# Tuning an antibody against a helix-turn-helix protein

The starting design is an antibody Fv modelled against a sigma factor-like helix-turn-helix DNA-binding protein from Mycoplasmatota. Loops from both antibody chains rest on the target's helices and a connecting loop.

Target sequence: MEIEKRTRFLELWDKYRHFLTVKQQEIFQMYLIEDMSYGEIGEILNTTRNNAYESVKSSMNKLEEIDKKMKG

Starting design: VH: EVQLVQSGAEVKKPGASVKVSCKASGYTSPYALIHWVRQAPGQGLEWIGYIMPAFGITTYARKFQGRVTMTADTSTSTVYMELSSLRSEDTAVYYCARKGEGKGRAFAYWGQGTLVTVSS VL: DVQVTQSPSSLSASVGDRVTITCRSSQSLLDDEGKNQLSWYLHKPGKAPQLLIYEASNLESGVPDRFSGSGSGTDFTLTISSLQPEDFATYYCQQNVTLSGTFGQGTKVEIK

Folding the sequences together gives this model.
Amino acid sequence: MEIEKRTRFLELWDKYRHFLTVKQQEIFQMYLIEDMSYGEIGEILNTTRNNAYESVKSSMNKLEEIDKKMKG
Amino acid sequence: EVQLVQSGAEVKKPGASVKVSCKASGYTSPYALIHWVRQAPGQGLEWIGYIMPAFGITTYARKFQGRVTMTADTSTSTVYMELSSLRSEDTAVYYCARKGEGKGRAFAYWGQGTLVTVSS
Amino acid sequence: DVQVTQSPSSLSASVGDRVTITCRSSQSLLDDEGKNQLSWYLHKPGKAPQLLIYEASNLESGVPDRFSGSGSGTDFTLTISSLQPEDFATYYCQQNVTLSGTFGQGTKVEIK
Repeated sequence: MEIEKRTRFLELWDKYRHFLTVKQQEIFQMYLIEDMSYGEIGEILNTTRNNAYESVKSSMNKLEEIDKKMKG
Repeated sequence: EVQLVQSGAEVKKPGASVKVSCKASGYTSPYALIHWVRQAPGQGLEWIGYIMPAFGITTYARKFQGRVTMTADTSTSTVYMELSSLRSEDTAVYYCARKGEGKGRAFAYWGQGTLVTVSS
Repeated sequence: DVQVTQSPSSLSASVGDRVTITCRSSQSLLDDEGKNQLSWYLHKPGKAPQLLIYEASNLESGVPDRFSGSGSGTDFTLTISSLQPEDFATYYCQQNVTLSGTFGQGTKVEIK
């Protein structure tokens, strides 16, 4: 992930992580904070790489949507 | 800087259990995996498993499943590895390790090692 | 299961010699981000293993530049360009494409 994008999502995570499900928070934490690949996340959680990817993508979209609504 | 400090050497009889601790000092994260690796005399490095302290998620090498249990106390930044039903072949130096930031998946930080001796 | 095999198992060398150690993997070590997840460690009795090389070719901070790593996919090499007295140790490669982190069997570098 690019540095600017990671910095942005760290800010969104700090503000809005409570709007994600517990499962989404778990996967996104591994991806964002620990800089784990989708393959690593899949291995840790005993799921597929693609499932980890979809969860991260969904979480990013949700955080961005929430931020837009909160800022007007 | 991250440092991993392990508990002291242990002498055990066959059939007993041993619990080794690994305390992280300096900047660390409870979401980082802590791995355990051992080296028996005359042998190479052998991976045992890992724990993610924040969620207690563990994975063990097949050889150790059923005998190893890893736990964590995030309030003290400490992880534990317990090995039960000890045999003489379990005599080894046990290390905790974790990856370094920006070092790919390589283990950049290692504990000093804990010698566990299993003898009658 | 990803297996890694080192060659040779041991070698004798003199200070100043060029030393090469190879690591061959049963599977490609390219991860899902295109990085070769192969690490090299130095290990001396009574001390913790020391990371030398990460992602096949990157020198760890504080490691002398006489150490270098090369290779891709399944075949990797650690080179010590001019062996120093402190370099007599056992060297390990480790695959990190899986979290199990399988180690090679080690290469003992002994003084001649």

H: and L: mark the antibody's heavy and light chains, and residues without a prefix belong to the target. Numbering runs sequentially along each chain, not by an antibody scheme. All structures and effects on binding described here are computed rather than measured.

In CDR-H1, H:Ser29 hydrogen-bonds to target Glu34, H:Tyr31 lies against Gln29 and Glu34, and H:Leu33 meets Ile44. In CDR-H2, H:Met52, H:Phe55 and H:Ile57 contact Met30, Glu26 and Ile44, respectively. H:Arg105 of CDR-H3 hydrogen-bonds to Ser37 and forms a salt bridge with Glu40. From the light chain, L:Asp32 pairs with Arg49 and hydrogen-bonds to the Gly39 backbone, while L:Leu99 sits against Glu40, Glu43 and Ile44.

## CDR-H2 and CDR-L3

H:Phe55→Tyr leaves predicted affinity about the same. Both rings rest against target Glu26, and the added hydroxyl makes no new hydrogen bond to the target, which suggests it has little to offer here. The starting design is retained.

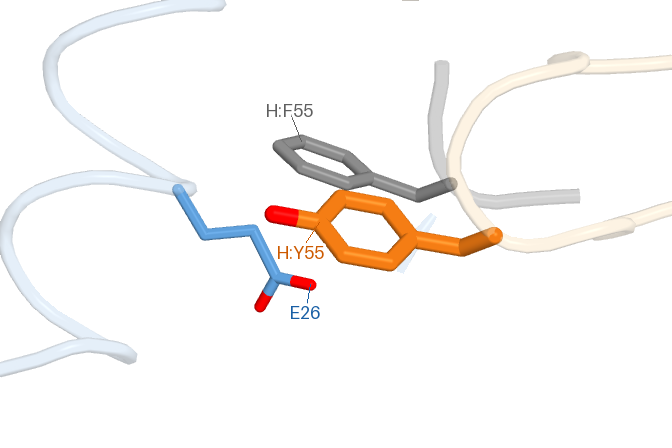
H:Phe55→Tyr beside target Glu26, with the old side chain in gray, the new one in orange and the target residue in blue. Only one of the repeated predictions is pictured each time, with dashes for its possible hydrogen bonds; the description keeps to bonds found in a majority of the models.

L:Ser100→Arg, in CDR-L3, is predicted to improve binding. Both side chains only graze target Glu43, so their direct contacts do not explain the gain. A positive charge may suit the acidic surface around Glu40 and Glu43 even without a salt bridge. This mutant becomes the best design so far.

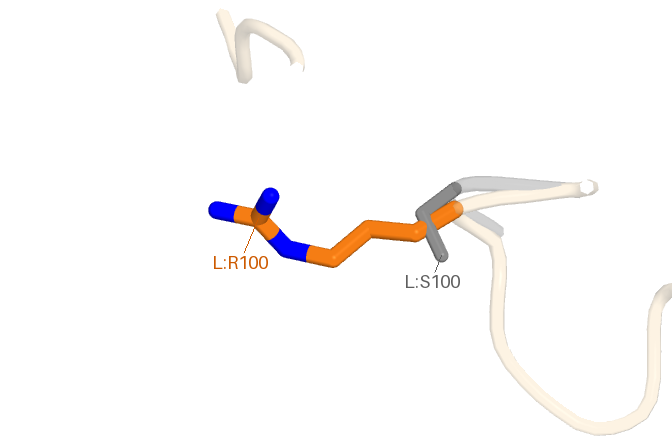
L:Ser100→Arg, with no target residue near enough to be drawn.

H:Tyr50→Leu gives a poorer predicted binder than the best design so far. The tyrosine brushes target Ile44, whereas leucine has no stable target contact, and the pose shifts. H:Tyr31 and H:Leu33 gain backbone hydrogen bonds to Gln29 and Glu34, but H:Leu33 leaves Ile44, and H:Ser29 and H:Tyr31 lose their contacts with Glu34. The ring may help position the surrounding loops, and it stays.

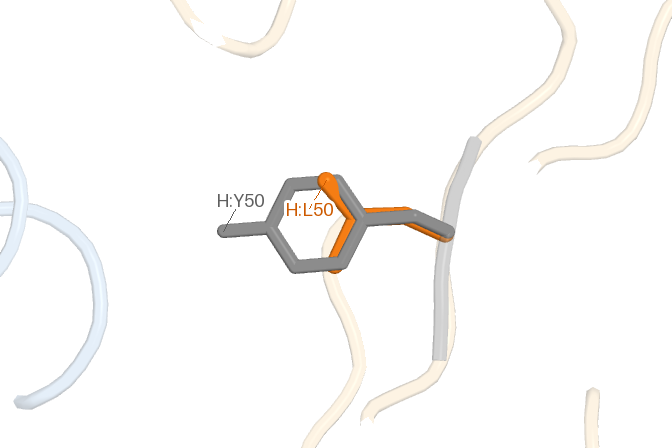
H:Tyr50→Leu, with the old binder laid onto the new pose and no target residue close enough to show.

With L:Arg100→Trp, predicted affinity decreases sharply. Tryptophan is as marginal to target Glu43 as arginine is, but nearby contacts suffer. L:Leu99 loses its backbone hydrogen bond to Glu43, and Ser37 loses both a hydrogen bond with L:Asp32 and a contact with L:Glu33, which the best design so far has. H:Leu33 gains a contact with Met36. Losing the charge while accommodating a bulky ring may unsettle the light-chain loops, so arginine is kept.

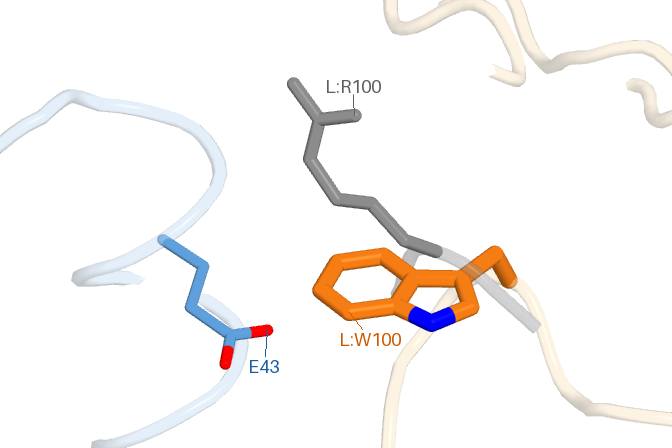
L:Arg100→Trp next to target Glu43.

## CDR-H1 and the helix bearing target Gln29

H:Tyr31→Phe is predicted to impair binding. Without the hydroxyl, the ring still touches target Gln29 but trades Glu34 for Arg17, and the residue's backbone gains a hydrogen bond to Gln29. Elsewhere, L:Asp32 loses its bond to Ser37. Tyrosine's polar tip may help seat the ring on this polar surface, and the substitution is dropped.

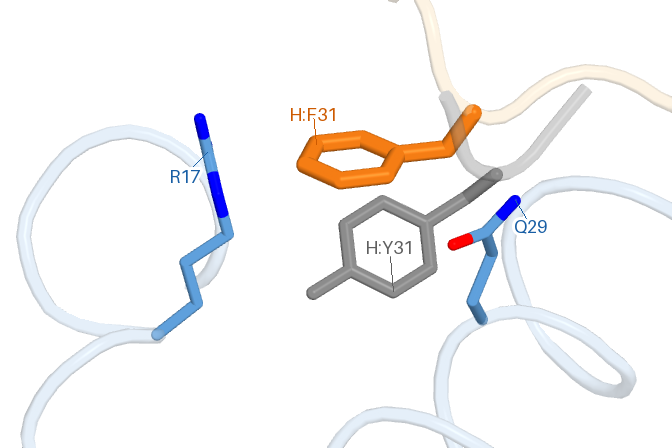
H:Tyr31→Phe with target Arg17 and Gln29, the old binder superimposed on the new pose.

## The polar patch around target Ser37

The H:Arg105→Lys mutant is a poorer predicted binder. Lysine still lies against target Glu40, but makes neither the salt bridge to it nor the hydrogen bond to Ser37. The light chain also loses its contacts with Ser37 and Gly39, although H:Leu33 picks up Met36. Charge alone seems insufficient: arginine's flat guanidinium group spreads its hydrogen-bond donors widely enough to serve two partners.

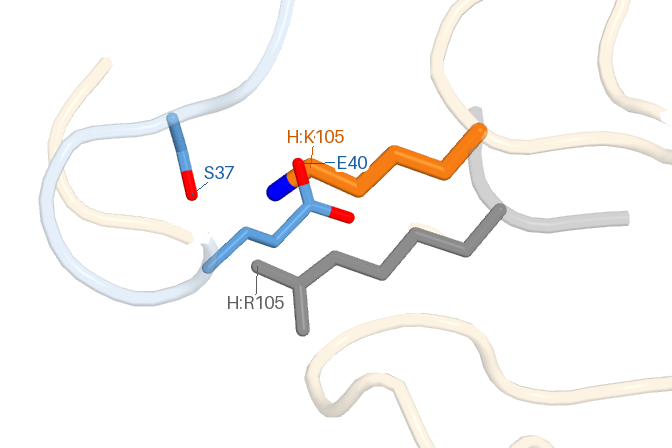
H:Arg105→Lys with target Ser37 and Glu40.

Predicted affinity decreases with L:Asp32→Asn, in CDR-L1. Aspartate hydrogen-bonds to target Ser37 and the Gly39 backbone while forming a salt bridge with Arg49. Asparagine merely rests against Arg49, and H:Tyr31 also loses contact with Glu34. Because the two side chains are nearly the same shape, the result points to the carboxylate's charge and its two acceptor oxygens.

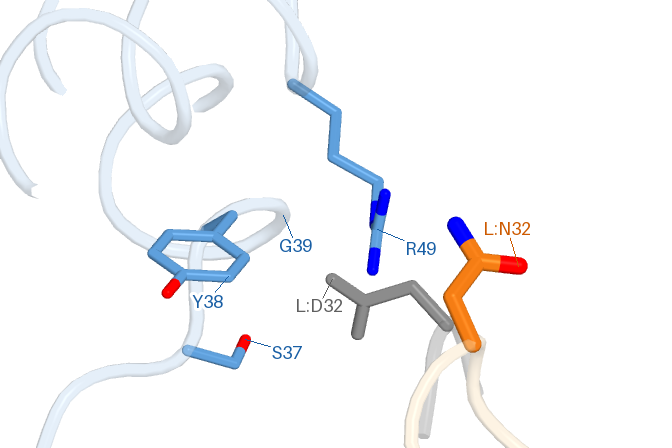
L:Asp32→Asn among target Ser37, Tyr38, Gly39 and Arg49.

H:Arg105→Thr is predicted to impair binding. The short, neutral threonine hardly reaches target Glu40 and replaces neither the salt bridge nor the hydrogen bond to Ser37. As with lysine, L:Asp32 and L:Glu33 also let go of Ser37, suggesting that arginine helps organize a patch shared by both chains. H:Arg105 and L:Asp32 both remain.

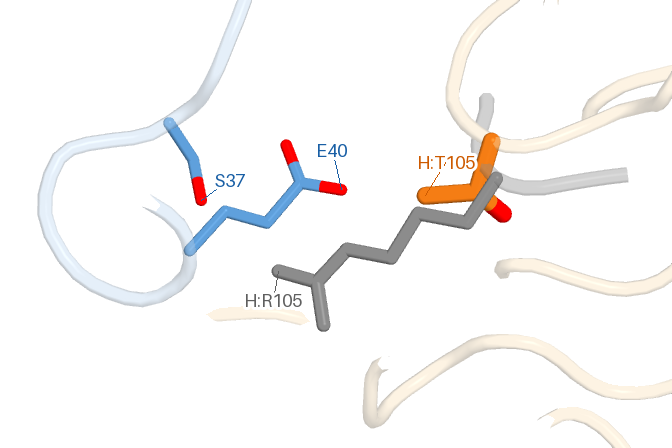
H:Arg105→Thr with target Ser37 and Glu40.

## CDR-H2 and target Ile44

H:Tyr50→Ile makes a poorer predicted binder. Isoleucine sits against target Ile44 more fully than tyrosine does, yet L:Asp32 and L:Glu33 lose their contacts with Ser37. A new hydrophobic contact therefore need not help the interface as a whole. Both aliphatic replacements fall short, consistent with a structural role for the tyrosine, which is retained.

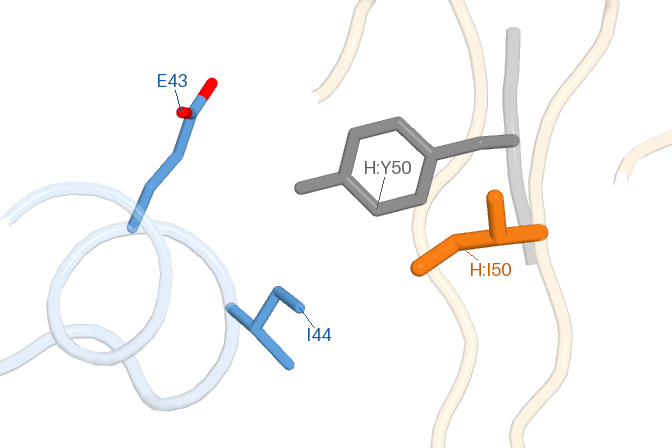
H:Tyr50→Ile near target Glu43 and Ile44.

With H:Ile57→Pro, predicted affinity increases. Both residues offer a nonpolar surface to target Ile44, so the contacts give no clear reason for the difference. Proline restricts the backbone and might favor a useful shape in this version of CDR-H2. The best design so far now carries H:Pro57 along with L:Arg100.

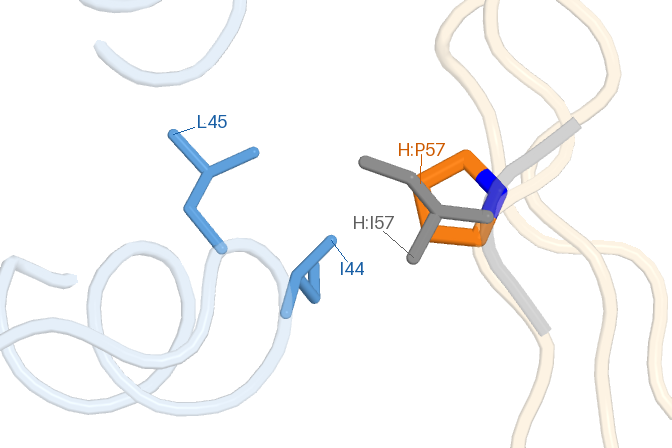
H:Ile57→Pro beside target Ile44 and Leu45.

## The light-chain loops

L:Arg100→Gln is predicted to impair binding relative to this design. Glutamine keeps the same glancing contact with target Glu43, while H:Lys99 loses a hydrogen bond to the Asp35 backbone. Since glutamine is long and polar but neutral, the result fits the idea that position 100 benefits from a positive charge.

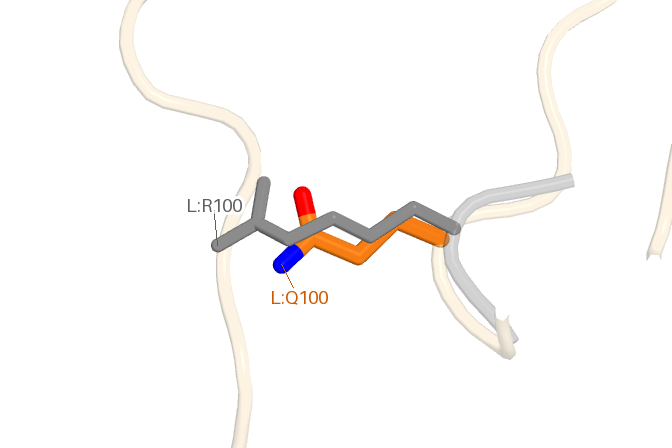
L:Arg100→Gln, with no target residue within drawing distance.

The L:Asp32→Thr mutant is a poorer predicted binder. Threonine hydrogen-bonds to target Arg49, but this replaces a salt bridge and the bonds to Ser37 and Gly39. Like asparagine, it apparently cannot do the several jobs of a carboxylate, and aspartate stays.

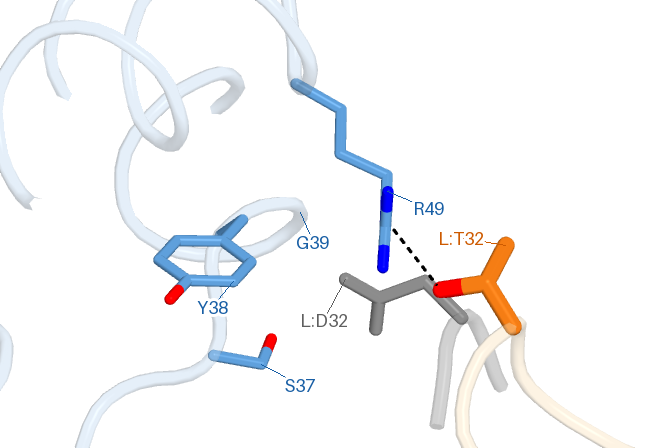
L:Asp32→Thr among target Ser37, Tyr38, Gly39 and Arg49.

L:Arg100→Asn causes a large decrease in predicted affinity. The shorter amide gives up even the faint contact with target Glu43, and L:Asp32 and L:Glu33 disengage from Ser37. A new salt bridge between H:Arg98 and Glu34 evidently does not compensate. Arginine, which is kept, outranks serine, tryptophan, glutamine and asparagine, though charge alone cannot explain why these neutral residues fare differently.

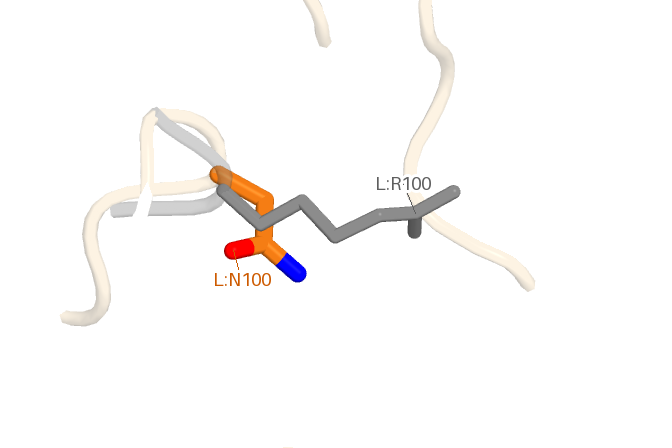
L:Arg100→Asn, with no target residue close enough to appear.

## Heavy-chain loops along target Glu26 to Glu34

H:Tyr31→Asp is predicted to impair binding severely. Tyrosine lies against target Gln29 and Glu34, whereas the mutant cannot be placed reliably on the target, so its contacts are unknown. A plausible reading is that aspartate removes a broad packing surface while bringing negative charge near Glu26 and Glu34. Tyrosine is retained.

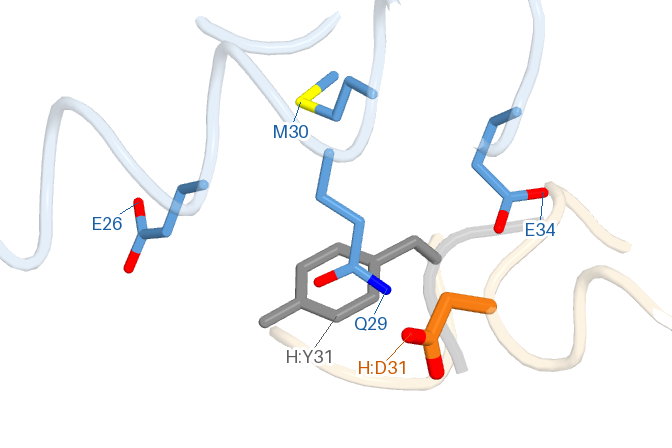
H:Tyr31→Asp laid onto the earlier design's pose, with target Glu26, Gln29, Met30 and Glu34.

H:Phe55→Leu + H:Pro57→Ile yields a better predicted binder and becomes the best design so far. Leucine takes over the contact with target Glu26, and the restored isoleucine meets Ile44 as proline does. This mutant differs from the earlier L:Ser100→Arg design only at H:55 and ranks above it, so leucine appears preferable to phenylalanine alongside H:Ile57. The unchanged partners do not reveal why, and leucine alongside H:Pro57 is untested.

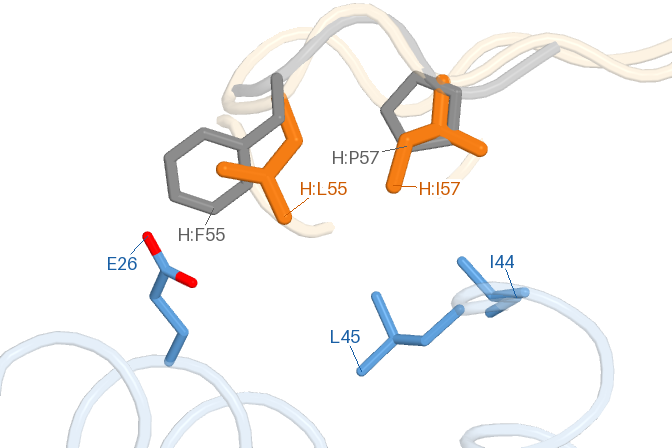
H:Phe55→Leu + H:Pro57→Ile with target Glu26, Ile44 and Leu45.

With H:Met52→His, predicted affinity decreases. Methionine spans target Met30 and Ile44, while histidine abandons both for a hydrogen bond to Glu34. H:Ser29 loses its own bond to Glu34, and H:Tyr31 loses contact with Glu26. The mutant seems to exchange one hydrogen bond for another at the cost of hydrophobic packing, so methionine stays.

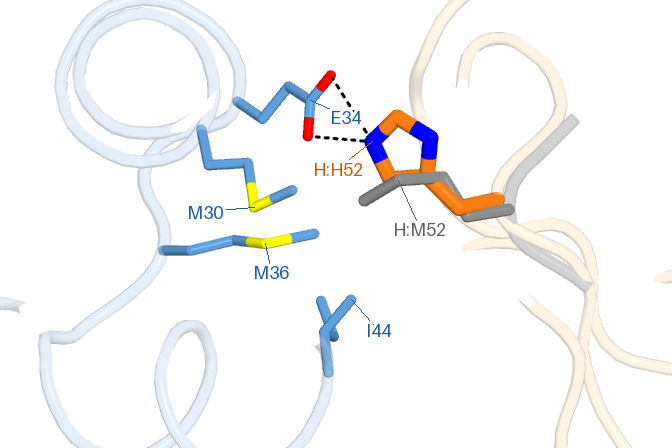
H:Met52→His with target Met30, Glu34, Met36 and Ile44.

## The whole interface

The best design overall carries H:Phe55→Leu + L:Ser100→Arg. It is a far better predicted binder than the start, and its interface is modelled with confidence.

Final design: VH: EVQLVQSGAEVKKPGASVKVSCKASGYTSPYALIHWVRQAPGQGLEWIGYIMPALGITTYARKFQGRVTMTADTSTSTVYMELSSLRSEDTAVYYCARKGEGKGRAFAYWGQGTLVTVSS VL: DVQVTQSPSSLSASVGDRVTITCRSSQSLLDDEGKNQLSWYLHKPGKAPQLLIYEASNLESGVPDRFSGSGSGTDFTLTISSLQPEDFATYYCQQNVTLRGTFGQGTKVEIK

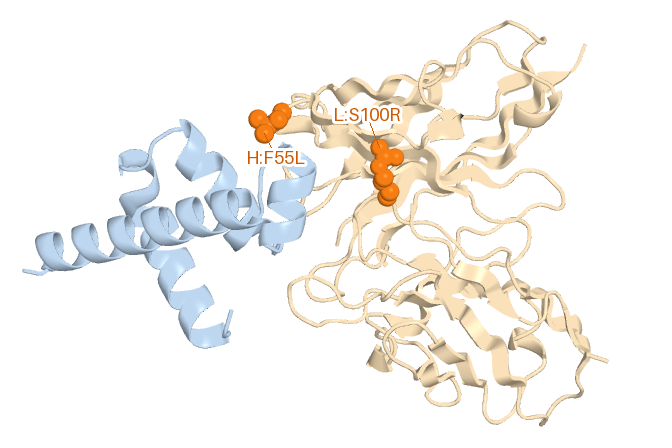
The final complex, with the target in pale blue, the binder in pale orange and the side chains of H:Leu55 and L:Arg100 as orange spheres.

The predictions favor precise polar pairing around the target's Ser37 loop: arginine at H:105 for Ser37 and Glu40, and aspartate at L:32 for Ser37, Gly39 and Arg49. The final model also has salt bridges from H:Lys99 to Glu40 and from H:Glu101 to Arg6, though neither position is varied. Arginine is preferred at L:100, near Glu43, despite little direct contact.

Around target Met30 and Ile44, the models favor nonpolar side chains, supplied by H:Leu33, H:Met52, H:Ile57 and L:Leu99. Leucine is preferred at H:55, and proline helps at H:57 when H:55 is phenylalanine. Tyrosine is favored both at H:31, where it covers Glu26, Gln29 and Glu34, and at H:50, where its role is probably structural.

The predictions argue against neutralizing L:32 or L:100, shortening H:105, making H:50 aliphatic or putting histidine at H:52. The largest predicted penalties come from tryptophan or asparagine at L:100 and aspartate at H:31.